# A nanobody against a bacterial divalent cation tolerance protein

Target sequence: MTAIAVVTTVGSKKEARTMARALVEAKLAACAQISRIESVYAWKGRIEHGKEYRLLFKTTAEQYDAVESAIRGLHSYELPAIHAFAFERVSAPYADWIESSTR

Starting nanobody (VHH) sequence: QLQLVESGGGLVQPGGSLRLSCEASGFAVSTNNMGWYRQAPGKQRELVAYILKMGVTLYADSVKGRFTISRDNAKNTVYLQMNSLRPEDTAIYYCAKLTIIKPYIRASYWGKGTPVTVSS

Co-folded model of the target and the binder:
Amino acid sequence: MTAIAVVTTVGSKKEARTMARALVEAKLAACAQISRIESVYAWKGRIEHGKEYRLLFKTTAEQYDAVESAIRGLHSYELPAIHAFAFERVSAPYADWIESSTR
Amino acid sequence: QLQLVESGGGLVQPGGSLRLSCEASGFAVSTNNMGWYRQAPGKQRELVAYILKMGVTLYADSVKGRFTISRDNAKNTVYLQMNSLRPEDTAIYYCAKLTIIKPYIRASYWGKGTPVTVSS
């Protein structure tokens, strides 16, 4: 088992809260962290600036495909950002909690 | 192939209520982002309420607390309940299927619209 964080970004606080609850209730993630972010990006030849919400799901590498599929099924964007980080080091009790809280 | 048919518009006094309906065919409202736009005479069309495929609802500030968007997936229908109507709500109301390409919300399909007039 390898603990990972899966990250996505949504356009509203309500969407972030709904997605977070859905994945935790399905035991696809042990927890979800939500933070408000600002995004800067190029679009149609202009630099755009927007406010978004970042979700970070604590889960396992074994669950990644199920987590990505759930995020894609819920997400409103045509091209959602979805990516993962492995924990280089993680305390054993915390890793055990992540595993026991996911399927 | 795709169709959106609005109904429920009409004449109503200030403070009154109307419920607009939008029947969709050719796609499922349950798996799409849907919205209501309005266009007052001489003004640009504006998005006033939308419901995302996961069920999250969002509103323009001008209608928050007065308008409620909802859907009935079994009837493939989207509703707009408009309460505490004001003369400035007078417009043609359009149902739309939305595509969200960050940062932009775009209507990919429109209905023909249903007129709403709020006046004494």
């Amino acid at each position: 088992m390898t603990a990972i964080a899966v990250v996505t970004t949504v356009g509203s606080k309500k969407e972030a809260r709904t997605m977070a609850r859905a994945l935790v209730e399905a035991k696809l993630a042990a927890c979800a962290q939500i933070s408000r972010i600002e995004s800067v990006y190029a679009w149609k030849g202009r630099i755009e600036h927007g406010k978004e919400y970042r979700l970070l799901f604590k889960t396992t590498a074994e669950q990644y495909d199920a987590v990505e599929s759930a995020i894609r099924g819920l997400h409103s964007y045509e091209l959602p950002a979805i990516h993962a980080f492995a924990f280089e080091r993680v305390s054993a009790p915390y890793a055990d909690w992540i595993e026991s809280s996911t399927r | 192939q795709l169709q959106l048919v609005e109904s429920g518009g009409g004449l109503v006094q200030p403070g009154g209520s109307l419920r607009l309906s939008c029947e969709a065919s050719g796609f499922a409202v349950s798996t799409n982002n849907m919205g209501w736009y309005r266009q007052a005479p001489g003004k640009q069309r504006e998005l006033v309420a939308y419901i995302l495929k996961m069920g999250v609802t969002l509103y323009a500030d001008s209608v928050k607390g007065r308008f409620t968007i909802s859907r009935d997936n079994a009837k493939n229908t989207v509703y707009l309940q408009m309460n505490s109507l004001r003369p400035e709500d007078t417009a043609i109301y359009y149902c739309a299927k939305l595509t969200i390409i960050k940062p932009y919300i775009r209507a990919s399909y429109w209905g023909k619209g249903t007129p709403v007039t709020v006046s004494s």

Residues are numbered sequentially along each chain, not by an antibody scheme. The site on the target comprised a helical face (Lys14, Glu15, Thr18 and Arg72 to Leu74), a loop (His75 to Leu79), and strands bearing aromatic and acidic side chains (Tyr41, Trp43, Glu48 and Glu52). The binder's CDR2 lay against the helices, CDR1 touched the loop, and CDR3 spanned the loop and strands.

All structures and binding outcomes here were computed, not measured. Each round mutated the current lead, meaning the best design up to that point.

## CDR2 on the helices and CDR3 on the strands

In round 1, the binder received Leu52Glu and Val56Gly, and the predicted outcome was a steep decline in binding. Leu52 had rested against target Glu15 and Ser76, and Val56 against target Lys14, Glu15 and Thr18. The variant could not be placed reliably on the target. An acid beside target Glu15 and the loss of valine's bulk were both plausible causes, but the pair could not separate them. Neither was kept.

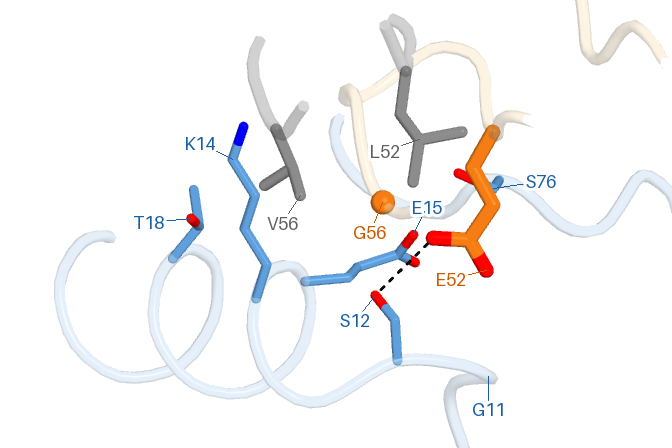
Leu52Glu and Val56Gly near target Lys14, Glu15, Thr18 and Ser76, with old side chains gray, new ones orange and target residues blue. Here and below, any dashes link polar atoms that lie close in one sampled model; some don't hold up in repeat predictions, and the text doesn't count them.

In round 2, the modelled effect of Lys102Met on binding was about neutral. Methionine retained lysine's packing against target Glu52 and Tyr77 and added Tyr41, while binder Lys53 lost touch with target Leu74. In this setting a long side chain seemed to serve with or without a charge. The starting design remained the current lead.

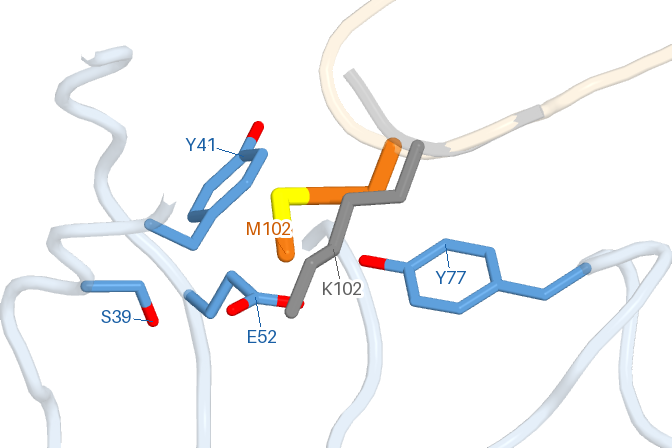
Lys102Met with target Tyr41, Glu52 and Tyr77.

Relative to the current lead, Lys53Glu in round 3 was predicted to strongly disfavor complex formation. Lysine had lain against target Leu74 and His75 and hydrogen-bonded to the His75 backbone. The variant had no dependable pose and was dropped. Glutamate cannot donate a hydrogen bond to a backbone carbonyl, and its charge probably suited this spot poorly, since the C-terminal end of a helix tends to favor cations.

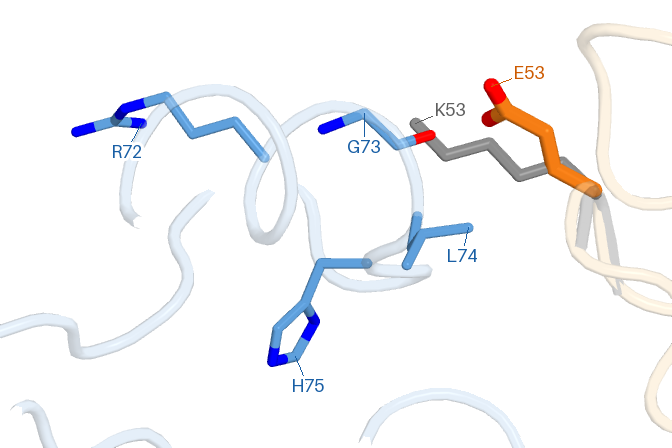
Lys53Glu, laid onto the earlier design's pose, with target Arg72 to His75.

For Val56Ala in round 4, predicted affinity was compromised, and valine stayed. The binding geometry was uncertain, but alanine presumably covered less of target Lys14, Glu15 and Thr18 than the branched valine had. This suggested that shortening the same side chain had contributed to the decline in round 1.

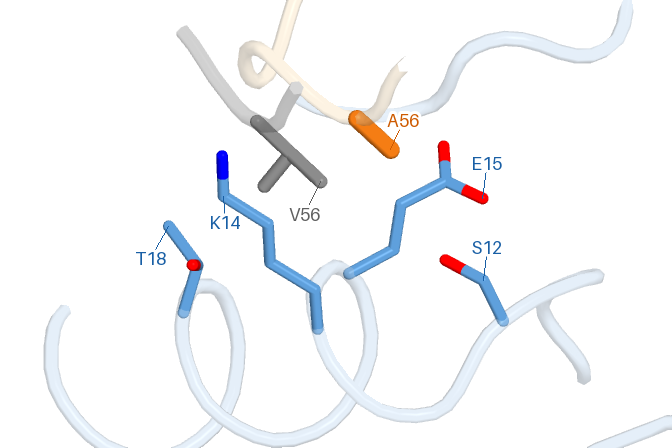
Val56Ala with target Lys14, Glu15 and Thr18.

With Lys53Ser in round 5, the binder was expected to bind less strongly, and lysine was retained. Again no trustworthy pose emerged. Serine was probably too short to reproduce lysine's contacts with target Leu74 and His75. It carried no negative charge, however, which may explain why it cost less than glutamate.

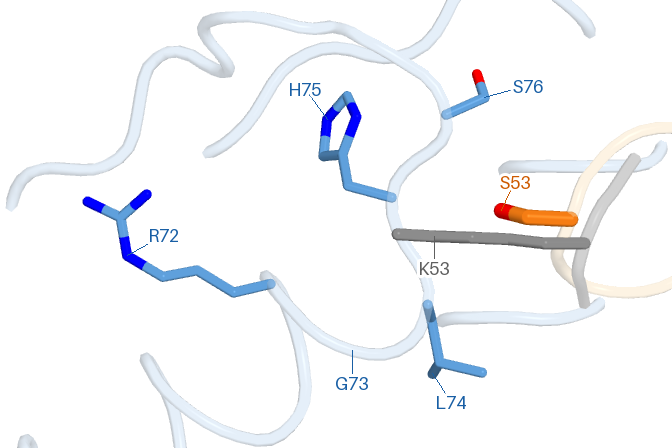
Lys53Ser with target Arg72 to Ser76.

## The aromatic patch, the target loop and the adjoining helices

Round 6 introduced Tyr104His, and the computed outcome was an improvement in binding. Tyrosine had packed against target Trp43 and hydrogen-bonded to Glu48. Histidine nestled against target Tyr41, Trp43 and Glu48, hydrogen-bonding to Tyr41 instead. Binder Lys102 gave up its packing with target Glu52 and Tyr77 but bonded to Tyr41 through its own backbone, and binder Pro103 met target Tyr77. The smaller polar ring apparently fitted the strands better, and this variant became the current lead.

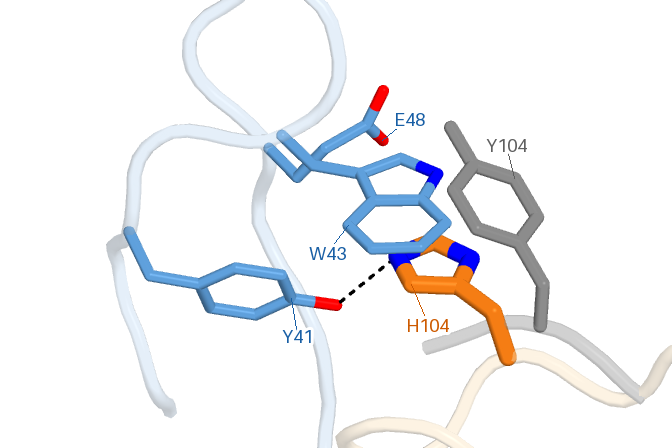
Tyr104His with target Tyr41, Trp43 and Glu48.

In round 7, the predicted effect of Met54Trp with Ile100Val was strongly negative, and both were discarded. Met54 had sat among target Glu15, Thr18 and Leu74. Ile100 had touched target Ser76 and Tyr77 while pairing backbone to backbone with Glu78. No convincing complex was modelled for the variant. Rigid tryptophan may have crowded the helices, or valine may have covered too little of the loop, but neither was tested alone.

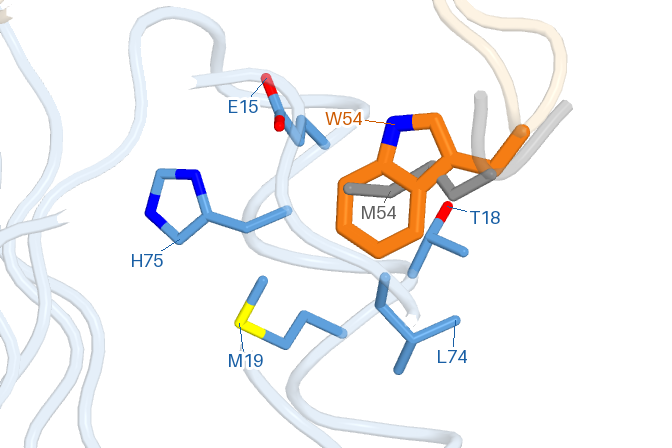
Met54Trp with target Glu15, Thr18, Met19 and Leu74.

Compared with the current lead, Thr99Lys with Ile101Phe in round 8 was predicted to favor complex formation, and both were carried forward. Their partners did not change: position 99 still touched target Glu78, and position 101 target Trp43 and Glu78. The contacts therefore did not explain the gain. Lysine may have complemented the nearby acid, and phenylalanine may have offered Trp43 a broader surface, but the credit belonged to the pair.

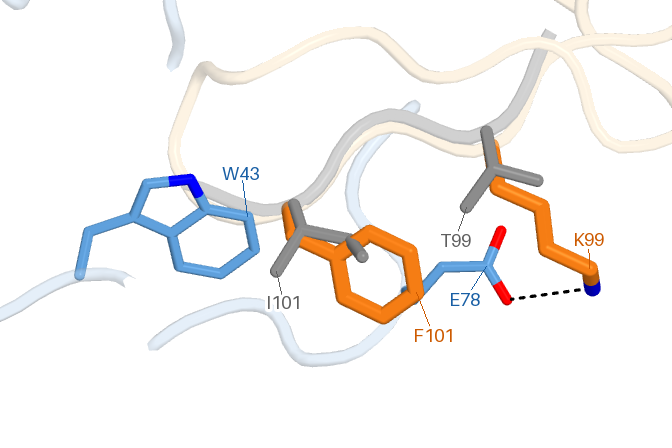
Thr99Lys and Ile101Phe with target Trp43 and Glu78.

For Lys53Arg in round 9, computed affinity was essentially unaltered, so lysine stayed. By then it hydrogen-bonded to the backbones of target Arg72 and His75 and lay against Leu74 and His75. Arginine kept only the His75 bond, and the backbone bond from binder Lys102 to target Tyr41 also disappeared. Taken with glutamate and serine, this suggested that a long, positive hydrogen-bond donor mattered more than exact packing.

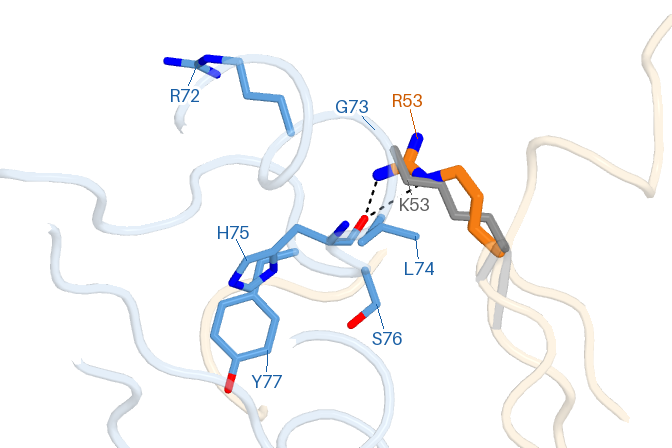
Lys53Arg with target Arg72 to Tyr77.

## CDR3 around target Tyr41 and Glu48

With Lys99His and His104Met in round 10, the binder was expected to bind less strongly, and neither mutation was adopted. His99 stayed against target Glu78 and added a hydrogen bond to it. Met104 touched only target Trp43, giving up Tyr41 and Glu48, and binder Lys102 lost its backbone bond to target Tyr41. The losses pointed toward position 104, although this round could not isolate it.

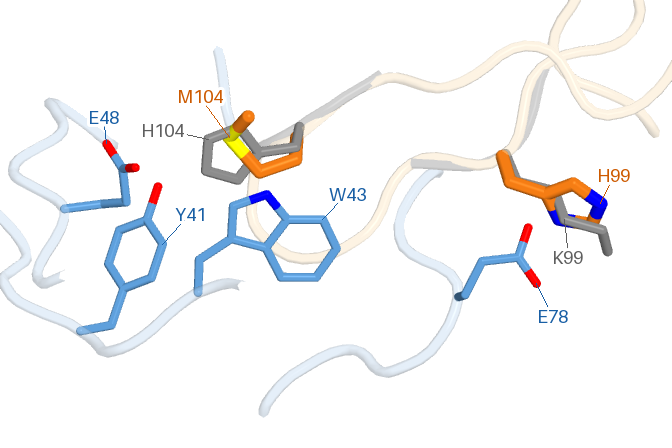
Lys99His and His104Met with target Tyr41, Trp43, Glu48 and Glu78.

Round 11 made His104Met alone, and the modelled outcome was a decline in binding. Methionine again kept only target Trp43, losing the hydrogen bond to Tyr41 and the packing against Tyr41 and Glu48. Hydrophobic contact alone seemed insufficient here, and histidine remained.

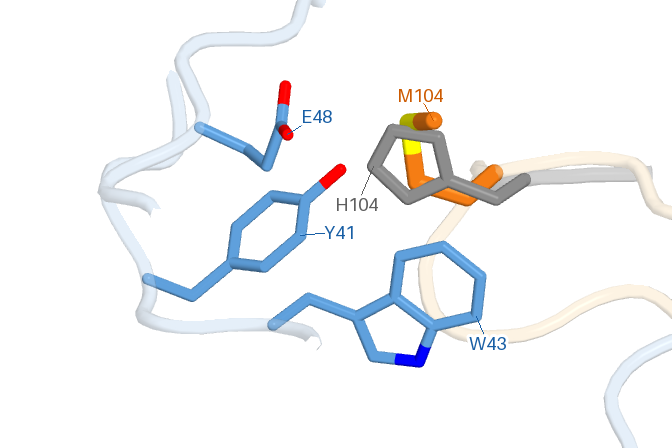
His104Met with target Tyr41, Trp43 and Glu48.

In round 12, the predicted effect of Pro103Lys on binding was positive. Proline had leaned on target Tyr77, whereas lysine reached target Glu48 to form a salt bridge and hydrogen-bonded to the His49 backbone. Its neighbors adjusted too. Binder Phe101 traded target Glu78 for Leu79, binder Arg106 gained a salt bridge with target Glu78, and binder Lys102 regained target Glu52 while losing its backbone bond to Tyr41. A flexible cation probably suited these acidic strands, and the variant became the current lead.

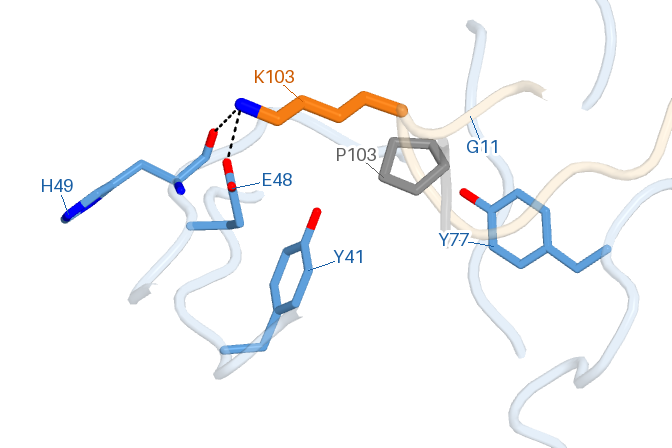
Pro103Lys with target Tyr41, Glu48, His49 and Tyr77.

## The target loop and the acidic side chains

Against the current lead, Asn33Tyr with Leu58Phe in round 13 was predicted to strongly disfavor complex formation, and both were dropped. Tyr33 preserved asparagine's contacts with target Ser76 and added a hydrogen bond to the His75 backbone. Phe58 settled against target Ser12, which leucine had only grazed. However, binder Val56 lost target Glu15, and binder Thr57 lost its backbone hydrogen bond to target Lys14. One or both larger rings may have displaced CDR2, costing more than the new contacts returned.

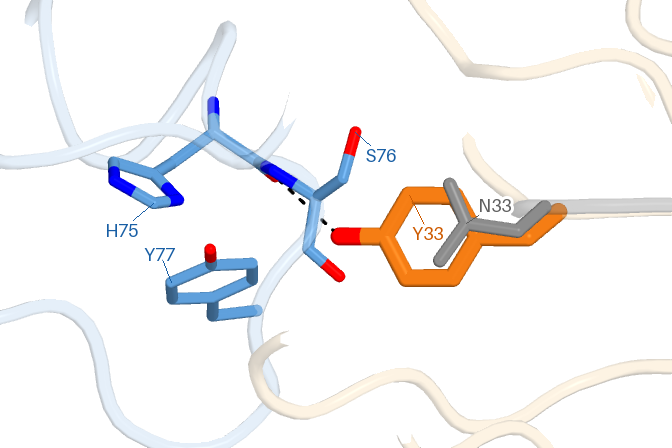
Asn33Tyr with target His75, Ser76 and Tyr77.

For Ile100Asn in round 14, modelled affinity was reduced, and isoleucine stayed. Asparagine retained the backbone pairing with target Glu78 and contact with Tyr77, but lost Ser76. Elsewhere, binder Lys53 and Phe101 gained target His75 and Tyr41, respectively, while binder Lys102 lost target Glu52. The backbone bond apparently worked best with a nonpolar side chain covering the loop beside it.

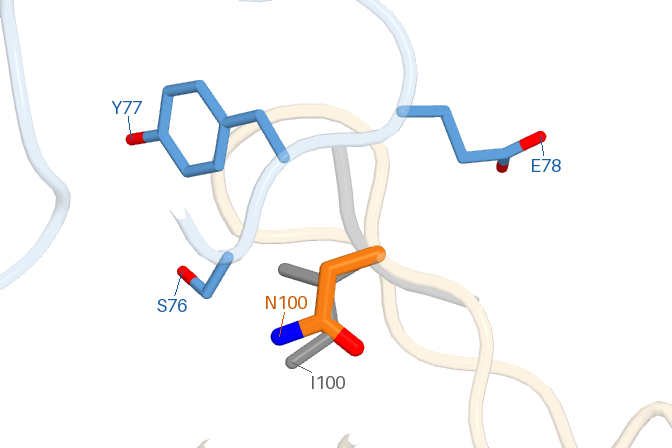
Ile100Asn with target Ser76, Tyr77 and Glu78.

With His104Arg in round 15, the binder was expected to hold the target less tightly, and the current lead stood. Arginine still touched target Trp43 and formed a salt bridge with Glu48, but abandoned Tyr41. Binder Lys103 lost its own bridge to that glutamate and bonded to the target Gly11 backbone, while binder Lys102 left target Glu52 and Tyr77. The new bridge thus merely replaced another. Tyrosine, methionine and arginine all lacked histidine's bond to target Tyr41, a likely reason for its advantage.

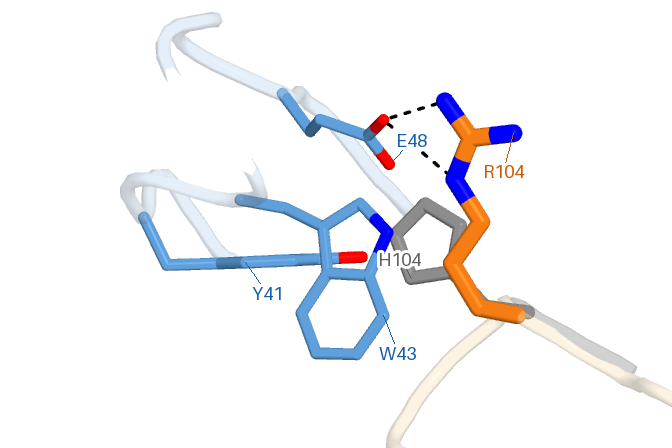
His104Arg with target Tyr41, Trp43 and Glu48.

In round 16, the computed effect of Arg106Gln on binding was roughly neutral, and arginine was kept. Glutamine lost the salt bridge with target Glu78 and found no lasting partner. That bridge seemed to contribute little, perhaps because binder Lys99 already placed a positive charge near the same acid.

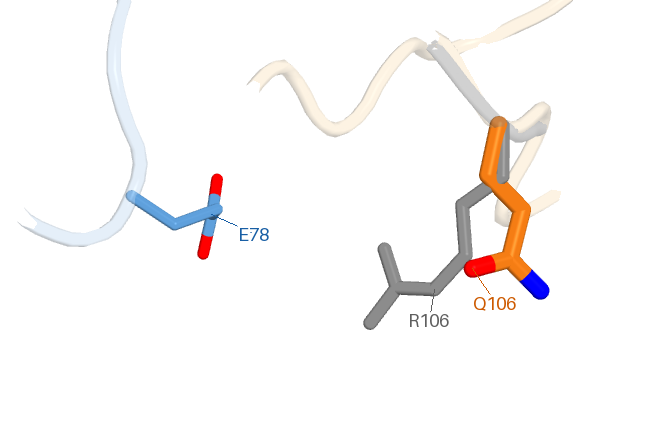
Arg106Gln with target Glu78.

## What this target wanted from a binder

The best design was the variant from round 12, carrying Thr99Lys, Ile101Phe, Pro103Lys and Tyr104His. Its predicted binding ranked far above that of the start, and its interface was modelled with confidence.

Final sequence: QLQLVESGGGLVQPGGSLRLSCEASGFAVSTNNMGWYRQAPGKQRELVAYILKMGVTLYADSVKGRFTISRDNAKNTVYLQMNSLRPEDTAIYYCAKLKIFKKHIRASYWGKGTPVTVSS

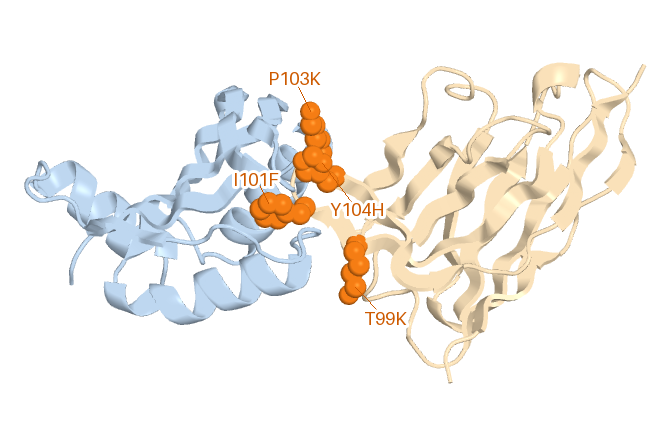
The whole final complex, with the target pale blue, the binder pale orange and side chains that differ from the start as orange spheres.

On the helical face, the predictions favored keeping the binder's medium-sized nonpolar Leu52, Met54 and Val56, although only Val56 was tested alone. They also favored a long cation, lysine or arginine, at position 53 to reach the backbone of target His75. Along the target loop, they preferred nonpolar isoleucine at binder position 100, its backbone paired with target Glu78.

Elsewhere in CDR3, the predictions favored His104 against target Tyr41 and Trp43, Lys103 beside target Glu48, and Lys99 together with Phe101 near target Glu78 and Trp43. Binder positions 102 and 106 each tolerated a neutral replacement when tested.

The predictions disfavored shortening binder position 56, an acidic or short residue at 53, asparagine at 100, and replacements at 104 that gave up target Tyr41. Both mutation pairs that put large aromatic rings into CDR1 or CDR2 also fared poorly, so added bulk there called for caution.